The target is a DeoR family transcriptional regulator from Bacteroidota.

Target sequence: MLKEERLDYILKKLQTDNKVLQTELSNDLQVSEDTVRRDLESLAQSGLLIKVRGGAIPHSPHPYSFKERIGIHEDDKRTIAGKALSFLHDGQTIIMDGGTSTYTLVKMFPANLRLTVITNSVPIAMQLMEHPSTEVILTGGRVFKNSQVTSGLDTIRMLEKFRADICFLGVCSLHPTAGITGIDLGETEVKYSMIRSASRVMALATIDKMGTAEPFKVCDITELDTIITDRVNEEVIQPYLNLGIKVI

Starting minibinder sequence: MTKEEQRKEAALKRIKSRLKRFMELDGDDDEEEFAAIDNMTPEELAEFAKERGYGHFFDESLKDLLQ

Predicted complex (target, then binder):
Amino acid sequence: MLKEERLDYILKKLQTDNKVLQTELSNDLQVSEDTVRRDLESLAQSGLLIKVRGGAIPHSPHPYSFKERIGIHEDDKRTIAGKALSFLHDGQTIIMDGGTSTYTLVKMFPANLRLTVITNSVPIAMQLMEHPSTEVILTGGRVFKNSQVTSGLDTIRMLEKFRADICFLGVCSLHPTAGITGIDLGETEVKYSMIRSASRVMALATIDKMGTAEPFKVCDITELDTIITDRVNEEVIQPYLNLGIKVI
Amino acid sequence: MTKEEQRKEAALKRIKSRLKRFMELDGDDDEEEFAAIDNMTPEELAEFAKERGYGHFFDESLKDLLQ
């Protein structure tokens, strides 16, 4: 079998199964696992998949800017935000990550909800200026314009001074073994600092982000208490449940 | 082990890790004490967290484990 035929087979199987395993590909293609590993590396260098231990998985479906993502899956984000509201009550300190799902959540805060919100997101801080009962702390640091968030050492050091009740985390990609991953190293470092500063961590994610990965790891998936998603698909969520993570 | 028991065991492990994290951030990072925390029951952990001033961060999570 020609190399190009193997690569096409691998990409077709990835599209069908949403993952590929080196052992299965080696058997399917009648080549060594070393050959499959090199094929997967070649495809990964071309940006066509993400290598993981023992195989590969697809990229996140929506690698767009904050502005572009606002209009995508709006009803699904409202569903997620509605579920997230049930965890909020007066007197909490909340770390609110940037993202369009977390942005949708803050737009839905009841006017009388009294919180302290710590965020690195310029849009979230601007939205909360209009909320009468919320104390807002916007972290300093250099703005990454694509996501409209602060980043860098100043952002991280400021977050580390806080002990929050909940972190609502915006995510690009979730995977049971690849963990929480993103497209920008600086953003992943800030997200890790947010996670470390909260007693509970809840990811807000549309279901199409589950089973995907990007190049930079935030942390292992087991750092999450809860994934709040728009639709619960039993086959998709089962690996997370097996790891003791609640999916609602 | 049931799914509920698995979730409770995973949650207890996470709470222990986060309590140790908060202690580290406050400069309280004794390795022998961290090892003791790893062996605590939820009841022991709740008492320990209260005694050290971390109770309100973990009371709800630990209460869920005791039910």

All structures and binding changes here were predicted computationally, and none was measured in the lab.

## Variant 1: R18D

R18D reversed a charge on binder helix 1, where R18 had formed a salt bridge with target D225 and hydrogen bonds to the backbone of S199 and E223. This variant was predicted to bind far worse than the starting design, which remained the running best. The model could not place it confidently on the target. An aspartate cannot donate those hydrogen bonds and was probably repelled by the acidic patch.

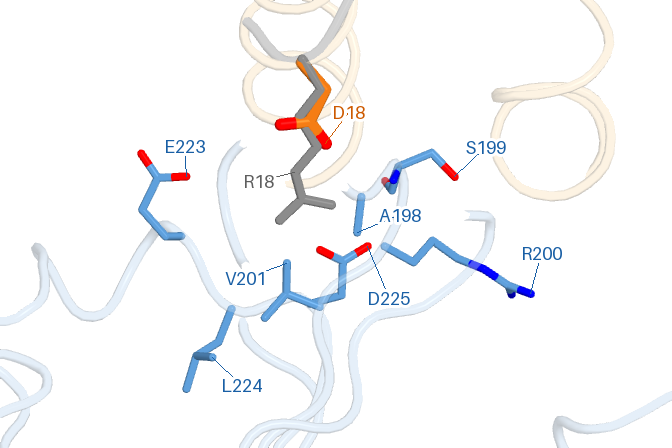
R18D laid onto the earlier pose near target S199, E223 and D225, with the old side chain gray, the new one orange and target residues blue. The close-ups each come from a single predicted structure, whose polar contacts are dashed; the description keeps to bonds found in a majority of the models.

## Variant 2: A10T

A10T enlarged a helix 1 residue that only grazed target L243 and G244. Per the model, it probably left recognition of the target intact, and it was not kept. The threonine rested against target T222 and L243, so there seemed to be room here but little reward for filling it.

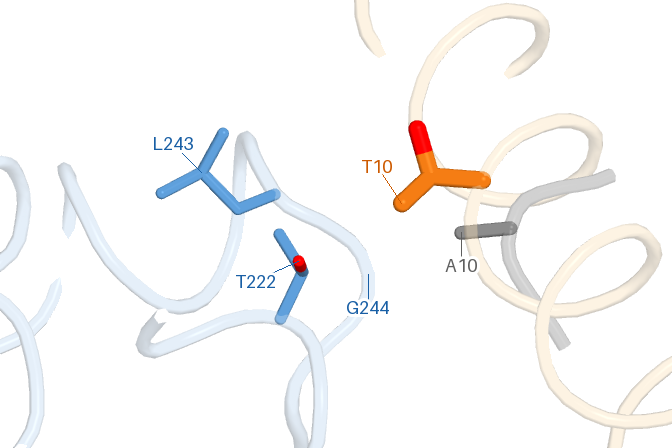
A10T beside target T222, L243 and G244.

## Variant 3: S61E

On binder helix 4, S61E replaced a serine in marginal contact with target R200. In silico, affinity was on par with the running best, so serine stayed. The glutamate sat near the like charge of target D225. Elsewhere, binder R18 switched its salt bridge from target D225 to E223, among other shifts that may have balanced out.

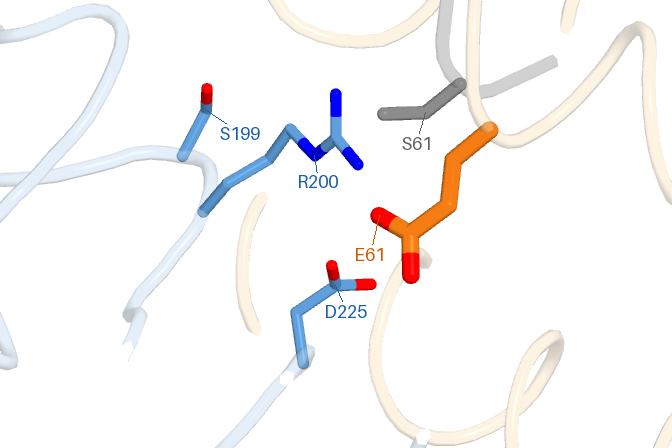
S61E with target S199, R200 and D225.

## Variant 4: R18A

R18A cut back the helix 1 arginine that reached target S199, E223 and D225. The variant was expected to show far weaker binding than the running best and was dropped. No reliable pose emerged. Since alanine adds no negative charge, losing the arginine's interactions was apparently enough to undo the interface.

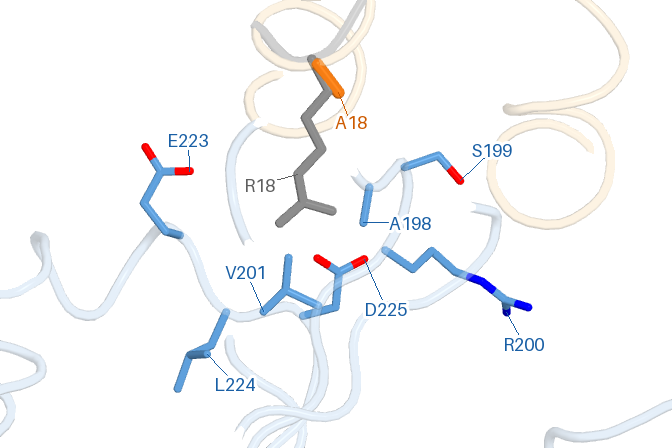
R18A superimposed on the earlier pose, near target S199, E223 and D225.

## Variant 5: F58L

F58L removed a helix 4 aromatic ring that lay against target S199. The predicted outcome was essentially no change in affinity, and phenylalanine was retained. The leucine made no consistent contact with the target, while binder R7 gained hydrogen bonds to target L241 and N242. The ring's contact was probably minor or easily compensated.

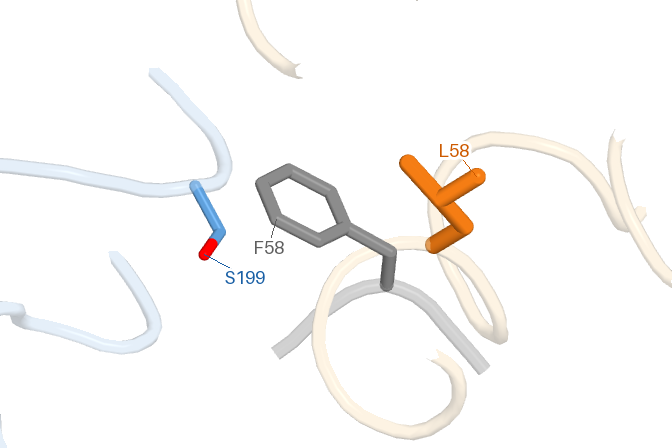
F58L next to target S199.

## Variant 6: E60D

E60D shortened a helix 4 side chain that formed a salt bridge with target R200. With it in place, the modelled binder appeared to outbind the running best, and E60D was carried forward. The aspartate hydrogen-bonded to target H89 instead. On helix 1, binder R7 gained hydrogen bonds to target L241 and N242, and binder R18 added a salt bridge with target E223. The shorter side chain may have let the whole binder settle more favorably.

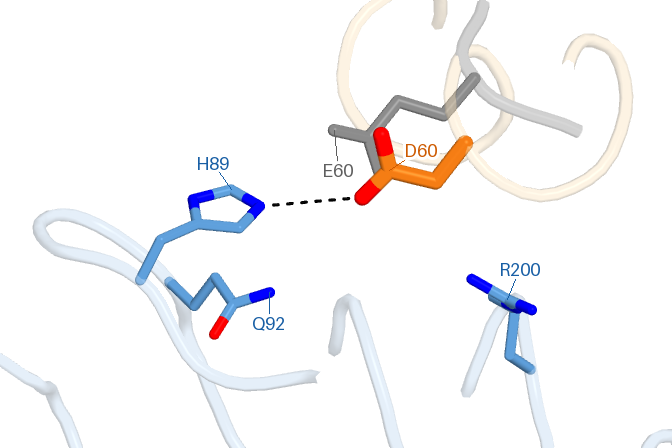
E60D among target H89, Q92 and R200.

## Variant 7: F22L

F22L altered the helix 1 residue nestled against target R163, S197, A198 and S199. For this variant, the interface was computed to bind worse than that of the running best, so F22 stayed. Leucine reached only S199 of that group. The broad, flat ring likely covered this surface in a way that a smaller, branched side chain could not.

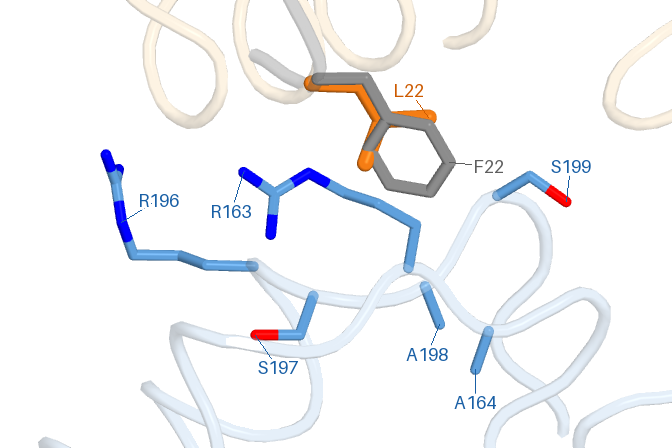
F22L against target R163, S197, A198 and S199.

## Variant 8: D60T

D60T put a neutral residue in place of the helix 4 aspartate bonded to target H89. According to the model, recognition was probably unaffected, and D60 remained. Threonine lost that hydrogen bond and merely brushed target R200. This suggested that the earlier gain owed more to a short side chain than to the charge or the H89 bond.

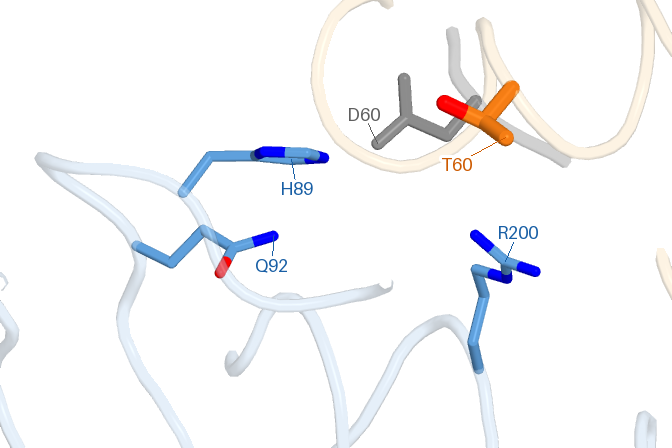
D60T with target H89, Q92 and R200.

## Variant 9: R14F

R14F replaced a well-connected helix 1 arginine. It had lain along target E223, L224 and D225, paired with the D225 charge, and hydrogen-bonded to the backbone of T222, L224 and G244. Computed affinity was level with the running best, and the substitution was not adopted. Phenylalanine preserved the packing without the polar bonds, while binder R18 gained hydrogen bonds to the backbone of target I195 and A198. The ring's bulk and that adjustment may have covered the loss.

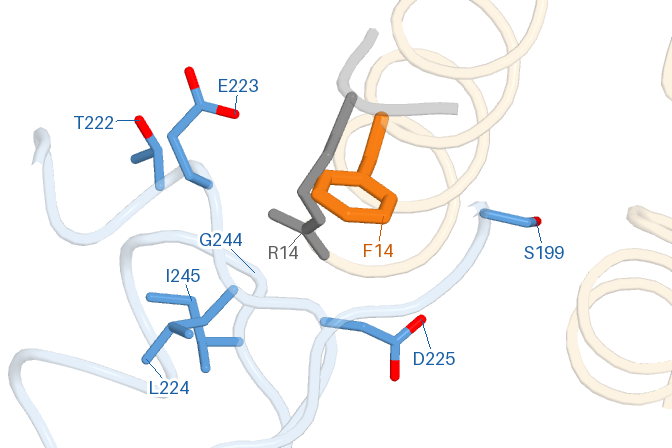
R14F alongside target E223, L224, D225 and G244.

## Variant 10: S61D

S61D introduced an acid on helix 4, where the serine now leaned on target R200. The variant was expected to bind about as well as the running best, which stayed unchanged. Aspartate formed a salt bridge with R200 but also approached target D225, so attraction and repulsion plausibly cancelled.

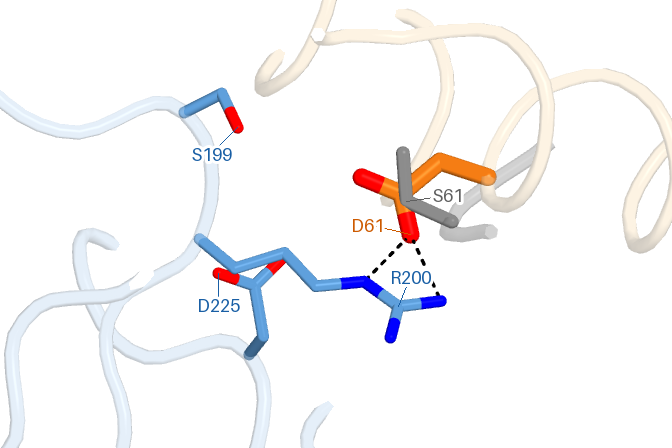
S61D near target R200 and D225.

## Variant 11: R18K

R18K kept the positive charge of the helix 1 residue that paired with target E223 and D225 and bonded to the backbone of S199 and E223. The predicted outcome was a gain of affinity, and R18K joined E60D in the running best. Lysine held the E223 salt bridge and hydrogen-bonded to the backbone of target I195. Its compact ammonium group may have suited this site better than a wide guanidinium, although the contacts alone did not explain the gain.

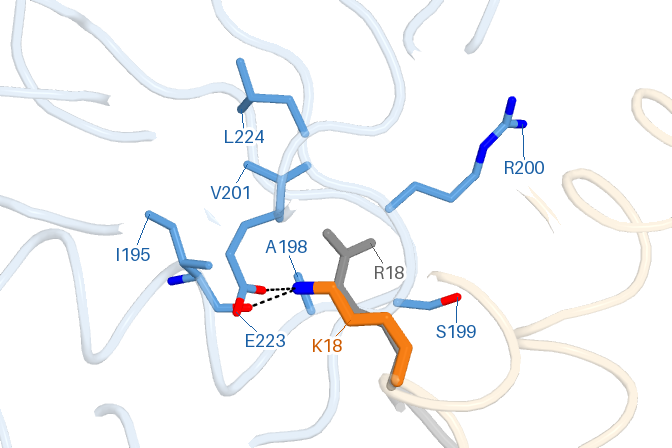
R18K with target I195, S199 and E223.

## Variant 12: R14P

R14P placed proline in helix 1, where arginine lay against target E223 and L224, bonded to the backbone of L224 and G244, and paired with D225. In the prediction, this binder appeared to underperform the running best by a wide margin, and it was discarded. Proline scarcely reached target T222, and binder K18 and R21 both lost salt bridges with target E223. Besides removing the long side chain, proline probably distorted the helix.

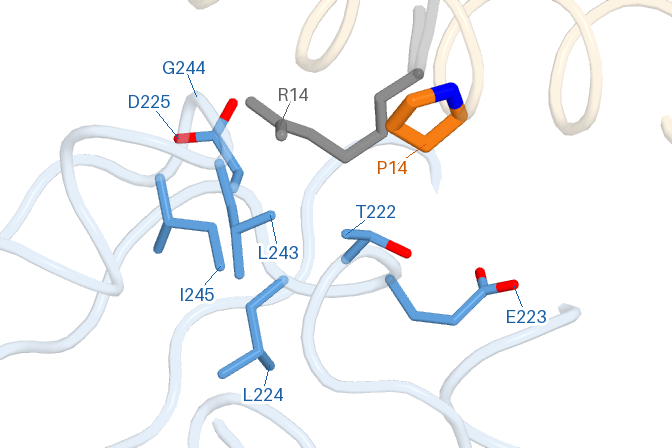
R14P near target T222, E223, L224 and D225.

## Variant 13: R7T

Early in helix 1, R7T removed an arginine that touched and hydrogen-bonded to target L241 and N242. The variant was predicted to bind much like the running best and was not taken forward. Threonine only skimmed target L241, N242 and G244, implying that the arginine's bonds at this edge contributed little.

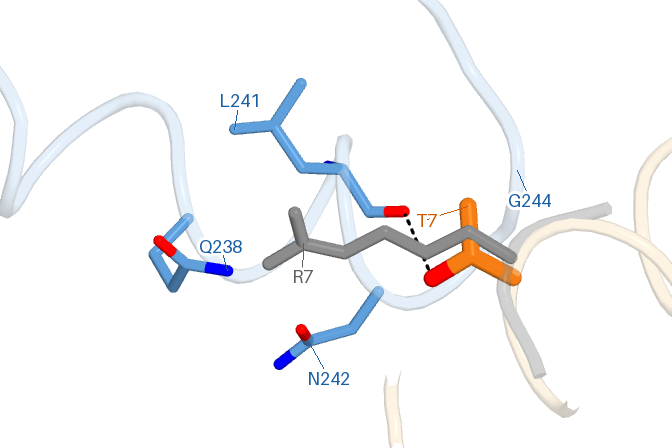
R7T facing target L241, N242 and G244.

## Variant 14: R14K

R14K conserved the charge of the helix 1 arginine that engaged target E223, L224, D225 and G244. Per the model, it probably impaired recognition severely, so R14 stayed. Lysine kept the D225 salt bridge and bonded to the backbone of target T222 and L224, but lost the packing and the G244 bond. Binder K18 also lost its salt bridge with target E223.

Given that phenylalanine had been tolerated, a large, flat group seemed to matter more here than charge. That comparison was imperfect, because R14F was tried before R18K was in place.

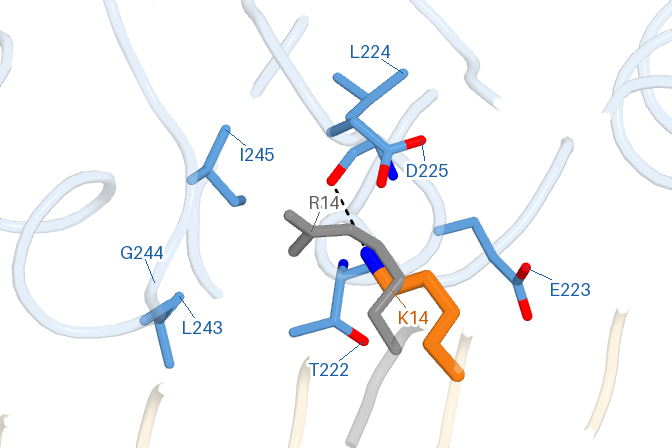
R14K beside target T222, E223, L224, D225 and G244.

## Variant 15: K18T

K18T replaced the helix 1 lysine that linked target E223 and the I195 backbone. In silico, affinity declined steeply relative to the running best, and lysine was retained. The model found no dependable binding arrangement. Like alanine and aspartate, threonine presumably lacked the reach and positive charge needed here.

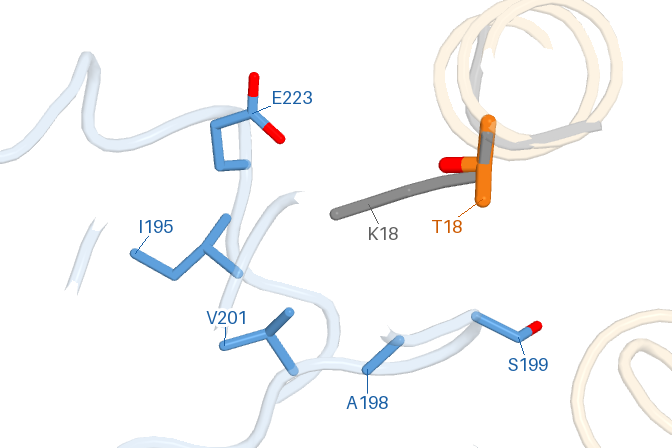
K18T overlaid on the earlier pose, with target I195 and E223.

## Variant 16: F57W

F57W enlarged a helix 4 residue that sat against target R163, A164 and D165 and made a backbone hydrogen bond with S199. Binding was expected to be on par with the running best, so F57 stayed. Tryptophan kept most of those contacts and added a hydrogen bond to the R163 backbone. Binder L25 lost its own bond to target R163, and binder R21 its salt bridge with target E223, perhaps offsetting the addition.

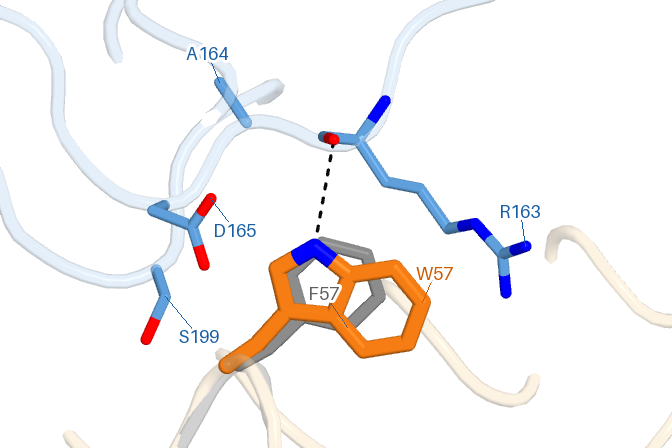
F57W against target R163, A164, D165 and S199.

## Variant 17: S17R

S17R lengthened a helix 1 residue that had no stable contact with the target. The predicted outcome was a gain of affinity, making this variant the running best. Arginine reached across to hydrogen-bond with the backbone of target T222. It likely helped by adding an attachment beside binder K18 without costing an existing one, and its charge may have suited the acidic neighborhood.

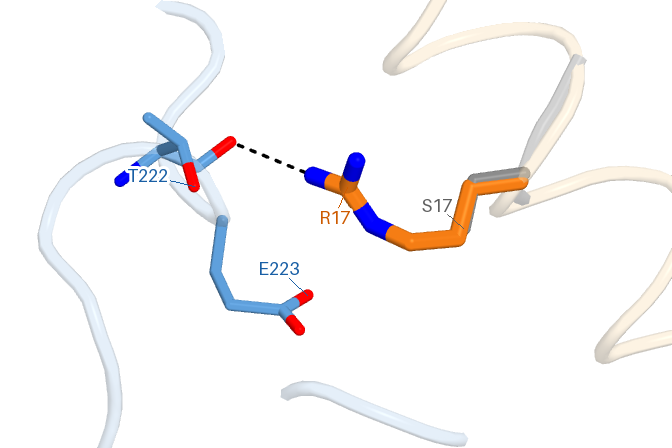
S17R with target T222 and E223.

## What this target wants from a binder

The best design overall combined S17R, R18K and E60D. It was predicted to bind far better than the start, with a confidently modelled interface.

Final sequence: MTKEEQRKEAALKRIKRKLKRFMELDGDDDEEEFAAIDNMTPEELAEFAKERGYGHFFDDSLKDLLQ

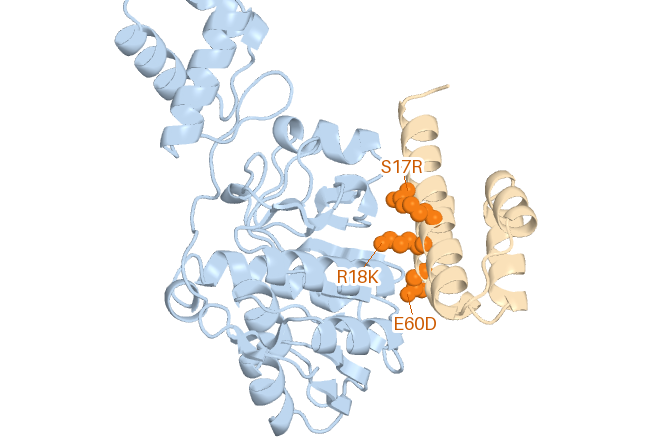
The final complex, with the target pale blue, the binder pale orange and the side chains that differ from the start as orange spheres.

The predictions favored a helix 1 that presented long side chains to the target's acidic T222 to D225 stretch and its exposed backbone. Binder position 18 needed a positive charge, with lysine ahead of arginine. Position 14 favored a large side chain able to lie along target E223 and L224: arginine, or phenylalanine in the one background tried. Arginine at binder position 17 added a useful backbone bond, and phenylalanine at 22 covered target R163 and S197 to S199 better than leucine.

On binder helix 4, either aromatic tried at position 57 served against target R163 and D165, and position 60 favored a short polar residue, aspartate or threonine. Binder positions 7, 10, 58 and 61 tolerated the substitutions tried without benefiting from them. The predictions argued against short or acidic residues at binder position 18, proline or lysine at 14, and trading the ring at 22 for leucine.